Designing a minibinder for GTP cyclohydrolase III

The starting design is a 93-residue minibinder that lies edge to edge with a strand of GTP cyclohydrolase III from Pyrobaculum islandicum.

Target: MHGIAVIELKGYREWTESLGPRREHIIQQIQAKLHATLWKSFTTVGALPHHFRYDFFIALVNNISSAAVESAVAKIARHSPVPIDFCIGTGDTPYSAYLNCRGKEVEATSFSIVAHMDIVNSTKTTKLNGPLDVYSHIVRLIDTLLDVCKEYGCLVFYLGGDNTALFLPTPDVINEIVRNIDTRVRVGVGVAKKPYNAFVKATRGLDYLRSTNREGIKIVK

Starting design: REVIFENDDYQMIIKLSKEGDKVKVKIKVSDEDGSSISKSASTSGSKKLTFTLKNSDGEETTVNVKFNVTKNSDGTFTAIFDFDGFSLKFSDI

Folding the sequences together gives this model.
């Protein structure tokens, strides 16, 4: 069983609208601070978080105590302009755990499986065609990955540049994801009890592929 | 198709391809000292391959890889590999 925490900023839209038409620079700065706090607080307890929509955050919480998740959420709350709340879901997949988000208890004991993916030749393409062309490619890739991940029970998040992170239900699912995209990719997959350790292992696998000039998949357990 | 697997003890490279009515499987297992053993099989059923590596200190690492290949109704294959308590599936080969 996999575990997902979903954190909601309650009344966030109403709060942003109350700031007037010059609000965007304020919102962007607050979102950056919340994102930094999210990553610091959740990785400190071994979880793996990311934003989506910036009024919701998500974290993989397999093998993380309920008290540790509550502590991490409390740290985010200190910097939030609005009240926050959270729920924890449990499911056979990260996606189903997200859908089942209710209550505040972590019951997930499965090993965490995390992928760290990039695009082959992205740096070269950036130099030849400019960074906006690469950005367009990653946006299209993420659109495809969202559909493929929904089919296989995964969640996917954009990390910046040409990098994405995926929360997987099992390691072999990465074979199916890569088969269903047209883009040449490198993917490191990490397997560990705690989510952030799995992400570290995923990055090691990706760095191996980068340094050896390979594409495809490397799984690190 | 190819996947590289690594744990604290060894690295494994699994390569497979369709070969007529069978799947050709090639597995290379290597240790931290750079020693490696490659084995291959062509099958449409179950196989077990055993790899024994000996490091410079004389310590032995034994890796058992079981795999099962089944033919899908569309003529492609599914292969499932089991090793080190780990399971890895390849579809539509």
């Amino acid at each position: 069983m996999h575990g997902i925490a979903v954190i909601e900023l309650k009344g966030y839209r109403e709060w942003t609208e109350s700031l007037g038409p010059r609000r965007e620079h304020i919102i962007q700065q607050i979102q950056a601070k919340l994102h930094a706090t999210l990553w610091k607080s959740f990785t400190t307890v071994g979880a793996l978080p990311h934003h989506f929509r910036y009024d919701f955050f998500i974290a993989l919480v397999n093998n993380i105590s309920s008290a540790a998740v509550e502590s991490a959420v409390a740290k985010i709350a200190r910097h939030s302009p609005v009240p926050i709340d959270f729920c924890i879901g449990t499911g056979d997949t990260p996606y189903s755990a997200y859908l089942n988000c209710r209550g505040k208890e972590v019951e997930a004991t499965s090993f965490s499986i995390v992928a760290h993916m990039d695009i082959v030749n992205s740096t070269k393409t950036t130099k030849l065609n400019g960074p906006l062309d690469v950005y367009s490619h990653i946006v299209r890739l993420i659109d495809t990955l969202l559909d493929v991940c929904k089919e296989y029970g995964c969640l996917v998040f954009y990390l910046g540049g040409d990098n994405t992170a995926l929360f997987l239900p099992t390691p072999d699912v990465i074979n199916e994801i890569v088969r269903n995209i047209d883009t040449r990719v490198r993917v490191g997959v990490g397997v560990a009890k705690k989510p952030y350790n799995a992400f570290v292992k995923a990055t090691r696998g990706l760095d191996y592929l980068r340094s050896t000039n390979r594409e495809g998949i490397k799984i690190v357990k | 198709r190819e996947v590289i697997f690594e744990n604290d003890d060894y690295q494994m490279i699994i390569k497979l391809s369709k070969e007529g009515d069978k799947v050709k499987v090639k597995i290379k297992v290597s240790d931290e000292d750079g020693s490696s053993i490659s084995k291959s099989a062509s099958t449409s059923g179950s196989k077990k391959l055993t790899f024994t590596l000996k490091n410079s200190d004389g310590e032995e690492t034994t890796v058992n890889v079981k795999f099962n290949v089944t033919k899908n109704s569309d003529g492609t294959f599914t292969a499932i590999f089991d090793f080190d308590g780990f399971s890895l599936k390849f579809s539509d080969i």

Every structure and binding effect here is computed, not measured. Positions up to 93 refer to the binder, and higher numbers to the target.

The binder's first strand forms backbone hydrogen bonds with target I217, I219 and K221, while V3 and F5 cover I219. Binder residues 88 to 92 follow a target helix from D172 to R179. Each round alters the reference, the best design so far, and changes carry forward only where stated.

Round 1. What follows from E to W at position 2, I to V at 4 and D to W at 92? E2 and D92 form salt bridges with R214 and R179, respectively; I4 touches R214 and K218.

Prediction: The modelled interaction gets much weaker, with no reliable placement. Losing both acidic partners of the arginines is a likely cause.

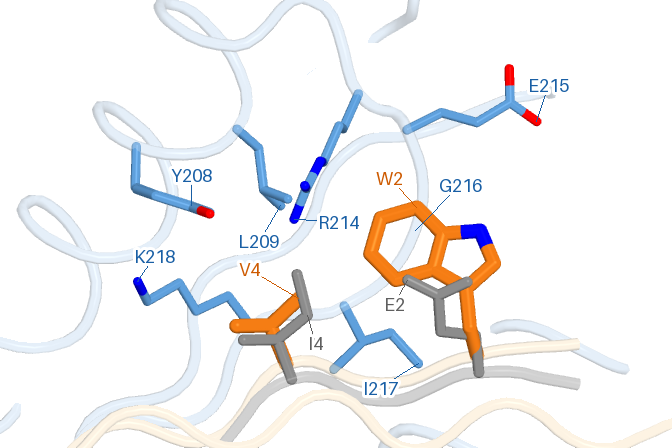
I4V and E2W near target R214 and K218, with old side chains gray, new ones orange and target residues blue. The close-ups each come from a single predicted structure, whose polar contacts are dashed; the text counts only contacts that most of the models share.

Round 2. What about R to H at position 1, F to L at 5 and D to Q at 92? R1 and D92 meet R179; F5 rests against I219 and K221.

Prediction: Binding is predicted to weaken greatly, and the fit becomes uncertain. Leucine may cover less surface, and glutamine cannot form a salt bridge.

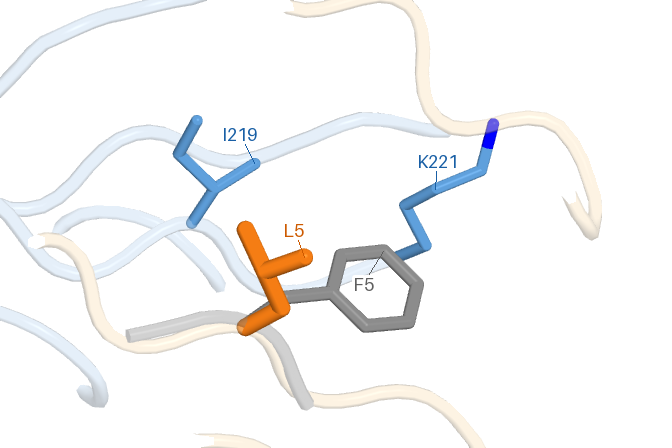
F5L beside target I219 and K221.

Round 3. How do Q to M at position 11, F to L at 86 and S to T at 91 fare? Q11 grazes Y208 and K218, F86 touches P171 and I219, and S91 hydrogen-bonds to E176.

Prediction: They are predicted to improve binding, and this becomes the reference. M11 packs against Y208, L86 against K221, and T91 against E176, keeping the hydrogen bond. The added nonpolar contact may help.

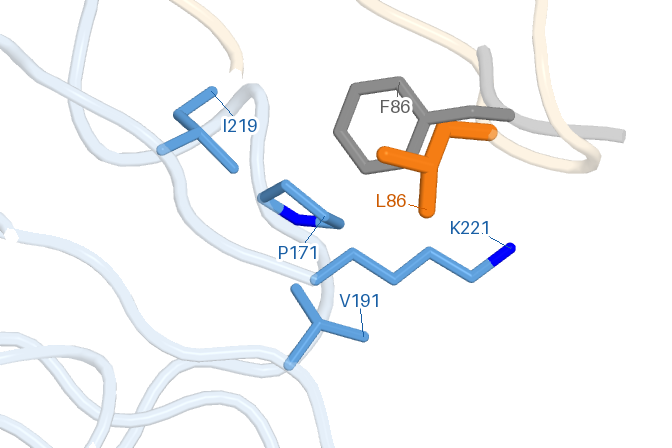
F86L among target P171, V191, I219 and K221.

Round 4. What comes of R to Y at position 1, G to Q at 85 and F to S at 90? R1 touches R179, G85 skims K221, and F90 lies against N175.

Prediction: A much weaker binder is expected, without a dependable pose. Removing the ring at 90 may undermine packing.

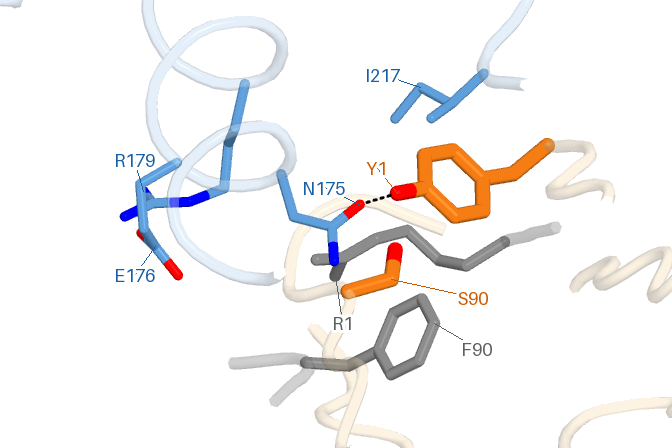
R1Y and F90S near target N175 and R179.

Round 5. Do N to D at position 64, S to T at 87 and I to N at 93 matter? Only S87 reaches the target, brushing D172.

Prediction: They are predicted to impair binding. T87 still brushes D172, while V3 shifts from I219 to I217 and T91 displaces R1 at R179, suggesting an indirect effect.

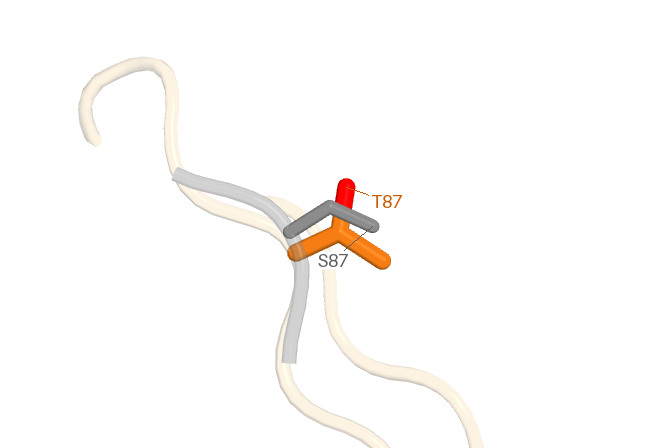
S87T on the binder.

Round 6. What about R to D at position 1, E to I at 2 and T to K at 91? R1 touches R179, E2 grazes R214, and T91 hydrogen-bonds to E176.

Prediction: The modelled interaction gets far weaker. Positions 1 and 2 disengage, and M11 leaves Y208. K91 touches E176 without a hydrogen bond, so opposite charge alone seems insufficient.

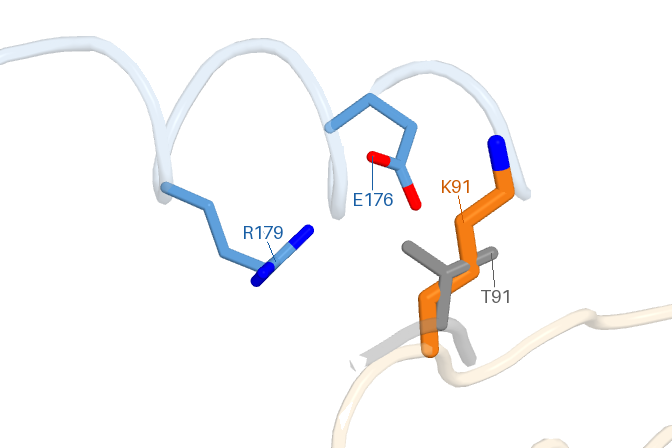
T91K beside target E176 and R179.

Round 7. What follows from R to Y at position 1, F to E at 5 and L to Y at 88? R1 meets R179, F5 covers I219 and K221, and L88 touches P171, D172 and I219.

Prediction: Binding is predicted to weaken sharply, leaving placement uncertain. A charge probably suits nonpolar I219 poorly.

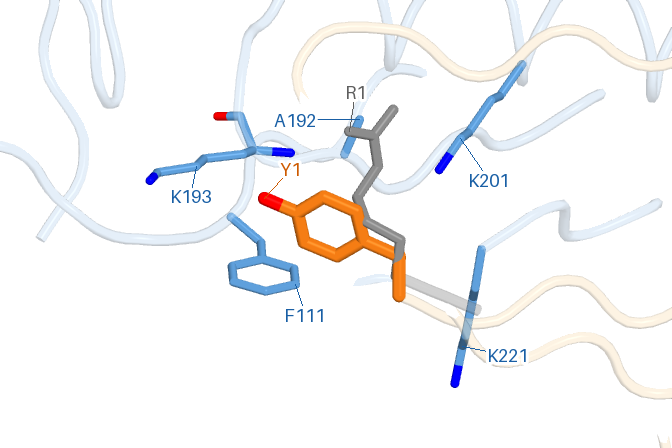
R1Y, with the reference overlaid, near target F111, K193 and K201.

Round 8. How do K to T at position 15, I to T at 80 and T to V at 91 fare? Only T91 has a steady partner, E176.

Prediction: A weaker binder is expected. V91 only skims E176 and R179. Valine is threonine's size but lacks its hydroxyl, suggesting that the hydrogen bond matters.

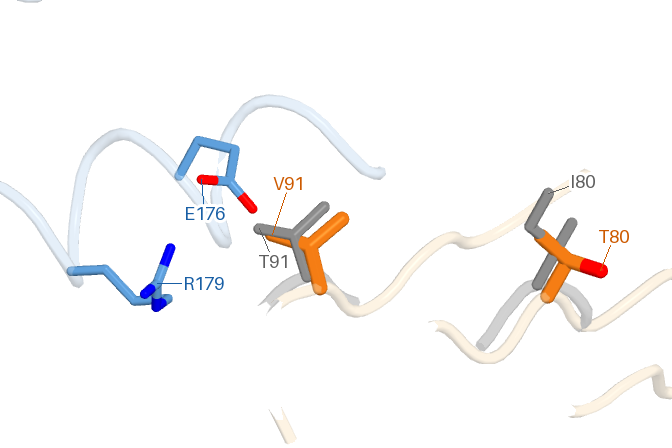
T91V and I80T, with target E176 and R179.

Round 9. What comes of E to Y at position 6, N to W at 7 and S to R at 87? E6 forms a salt bridge with K218, N7 grazes K221, and S87 brushes D172.

Prediction: These are predicted to impair binding severely. No trustworthy pose emerges, perhaps because of the lost charge pair or added bulk.

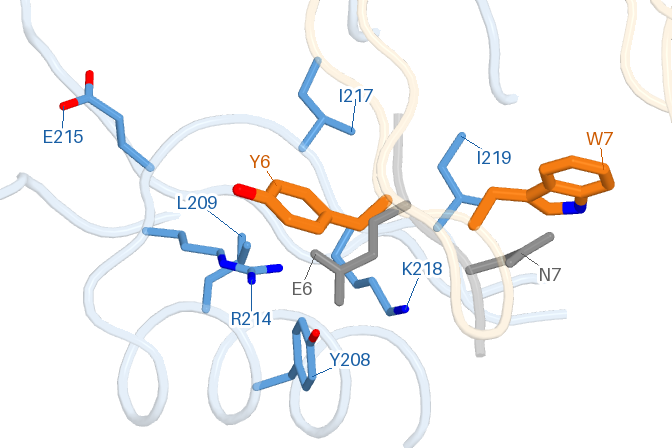
E6Y and N7W, with the reference overlaid, near target Y208, R214 and K218.

Round 10. Do L to P at position 16, E to D at 19 and K to E at 26 matter? None steadily touches the target.

Prediction: The modelled interaction gets stronger, making this the reference. V3 gains contact with I217 and D84 with K221, while L88 leaves I219 and F90 loosens from N175. These shifts do not clearly explain the gain.

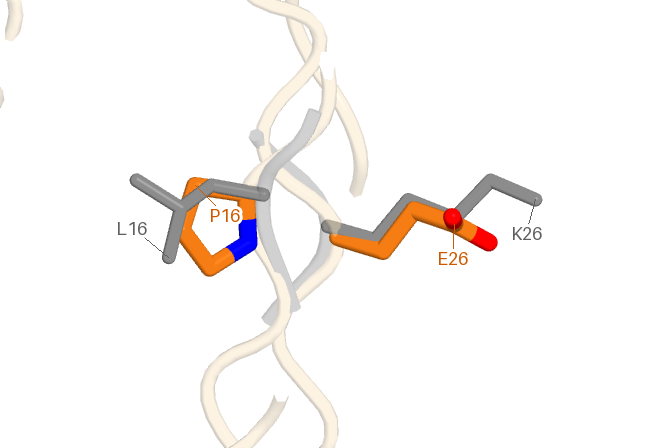
L16P and K26E on the binder.

Round 11. What about K to Y at position 24, I to E at 37 and N to D at 55? These also lack steady target contacts.

Prediction: They are predicted to weaken binding. The new residues stay off the interface, but E6 loses a salt bridge to R204 and D84 its packing against K221, possibly through changes in the fold.

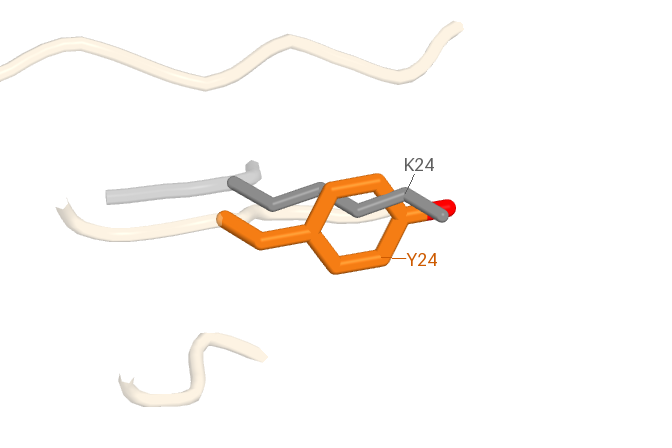
K24Y on the binder.

Round 12. What follows from I to Q at position 4, F to Y at 5 and N to Y at 7? I4 touches R214 and K218, F5 covers I219, and both F5 and N7 meet K221.

Prediction: A far weaker binder is expected, with no settled placement. Extra polar groups may disrupt the first strand's packing.

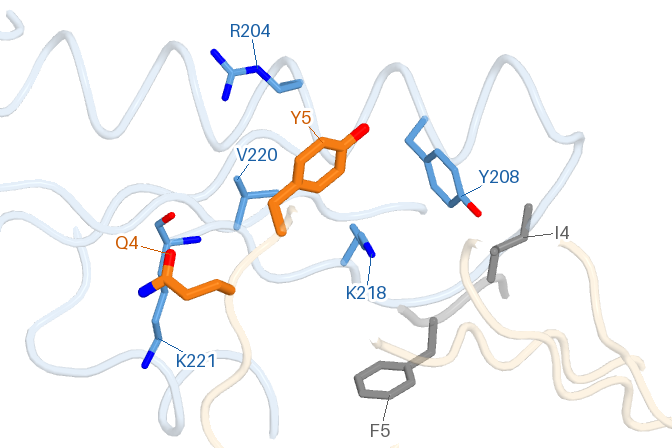
I4Q and F5Y, with the reference overlaid, near target Y208, K218 and K221.

Round 13. How do E to K at position 32, K to N at 47 and S to T at 87 fare? Only S87 reaches the target, grazing D172.

Prediction: They are predicted to strengthen binding and join the reference. T87 still just grazes D172, and the contacts offer no explanation. The same change at 87 accompanied a loss in round 5.

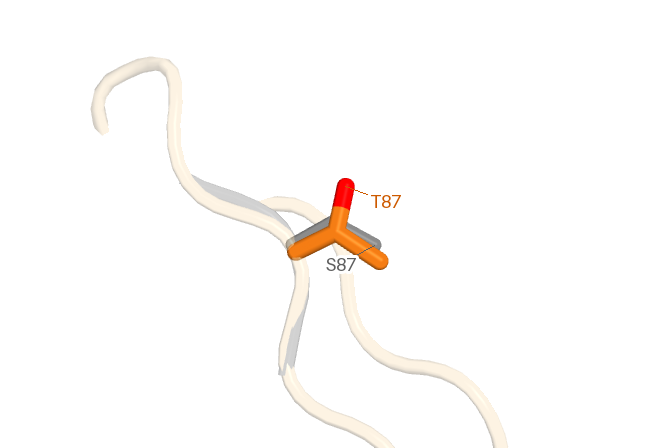
S87T on the binder.

Round 14. What comes of I to Y at position 4, K to H at 89 and F to H at 90? I4 touches R214 and K218, K89 meets D172 and N175, and F90 skims N175.

Prediction: The modelled interaction gets much weaker. Y4 adds a hydrogen bond to R214, and H89 bonds to D172, but H90 disengages, E2 loses its salt bridge and V3 leaves I217. Tyrosine may crowd the strand.

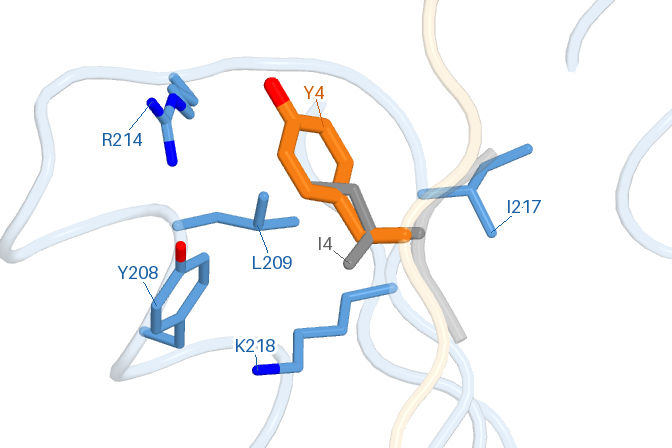
I4Y among target Y208, R214 and K218.

Round 15. What about R to W at position 1, N to Q at 7 and D to Q at 92? R1 lies near R179, D92 pairs with that arginine, and N7 brushes K221.

Prediction: Binding is predicted to weaken greatly. W1 packs against N175 and R179, while Q92 holds R179 only through a backbone hydrogen bond. The new packing apparently cannot replace the salt bridge.

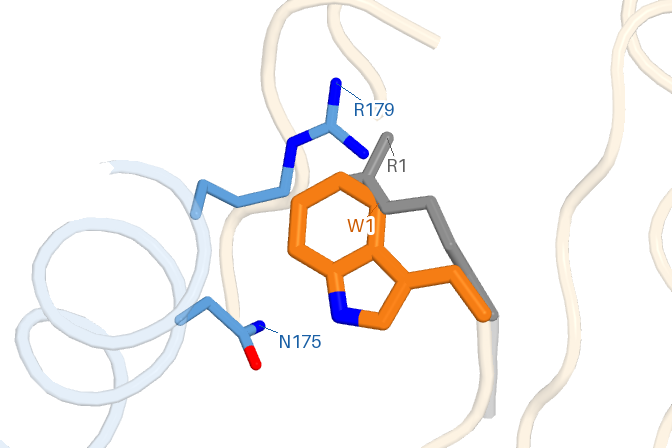
R1W beside target N175 and R179.

Round 16. What follows from I to D at position 4, D to W at 84 and L to T at 88? I4 touches R214 and K218, D84 forms a salt bridge with K221, and L88 rests against D172.

Prediction: A much weaker binder is expected. D4 gains a salt bridge to R214, but the one to K221 disappears, F5 and L86 leave K221, and T88 makes only glancing contact. These losses probably outweigh the gain.

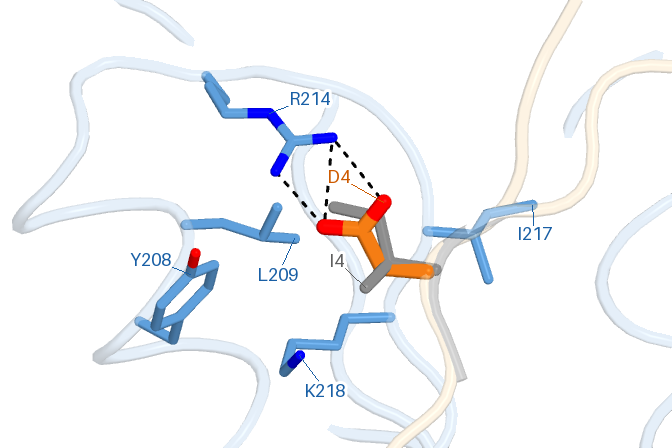
I4D near target R214 and K218.

Round 17. How do I to M at position 4, I to T at 13 and F to L at 90 fare? I4 touches R214 and K218, I13 grazes R214, and F90 skims N175.

Prediction: They are predicted to impair binding. M4 also reaches Y208 and L90 packs against N175, but V3 leaves I217 and I219, and K89 loses its backbone bond to N175. The new packing may unseat neighbouring residues.

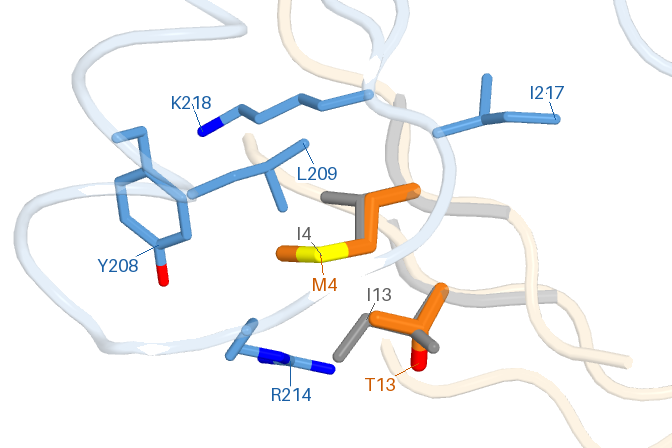
I4M and I13T near target Y208, R214 and K218.

The best design comes from round 13 and includes the changes from rounds 3 and 10. It is expected to be a far stronger binder than the starting design.

Final design: REVIFENDDYMMIIKPSKDGDKVKVEIKVSDKDGSSISKSASTSGSNKLTFTLKNSDGEETTVNVKFNVTKNSDGTFTAIFDFDGLTLKFTDI

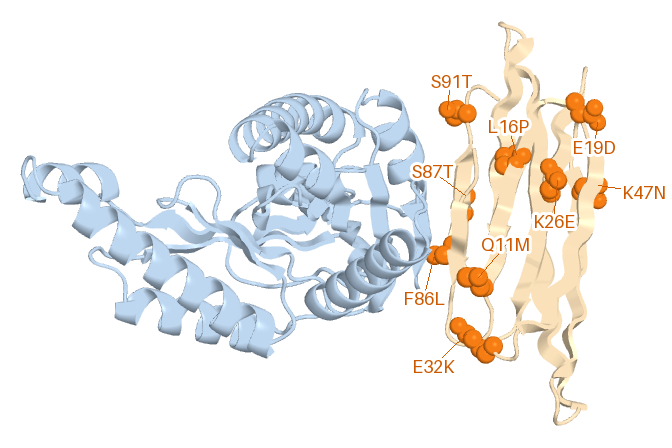
The final complex, with the target pale blue, the binder pale orange and side chains that differ from the start as orange spheres.

Since changes always come in groups, individual preferences are inferences. The predictions favor a first strand paired with target residues 217 to 221, carrying compact nonpolar V3 and I4 and aromatic F5. They favor acids facing the target's positive charges: E2 at R214, E6 at K218, D84 at K221 and D92 at R179. Nonpolar M11, L86 and L88 supply packing, while K89's backbone holds N175 and a small hydroxyl side chain at 91 suits E176.

They argue against removing those acids, putting bulk or charge at position 4, or adding polarity at 5 or 88. Every round replacing R1 or F90 also fares worse, despite their modest contacts. Avoid trading the established strand packing and salt bridges for a new contact.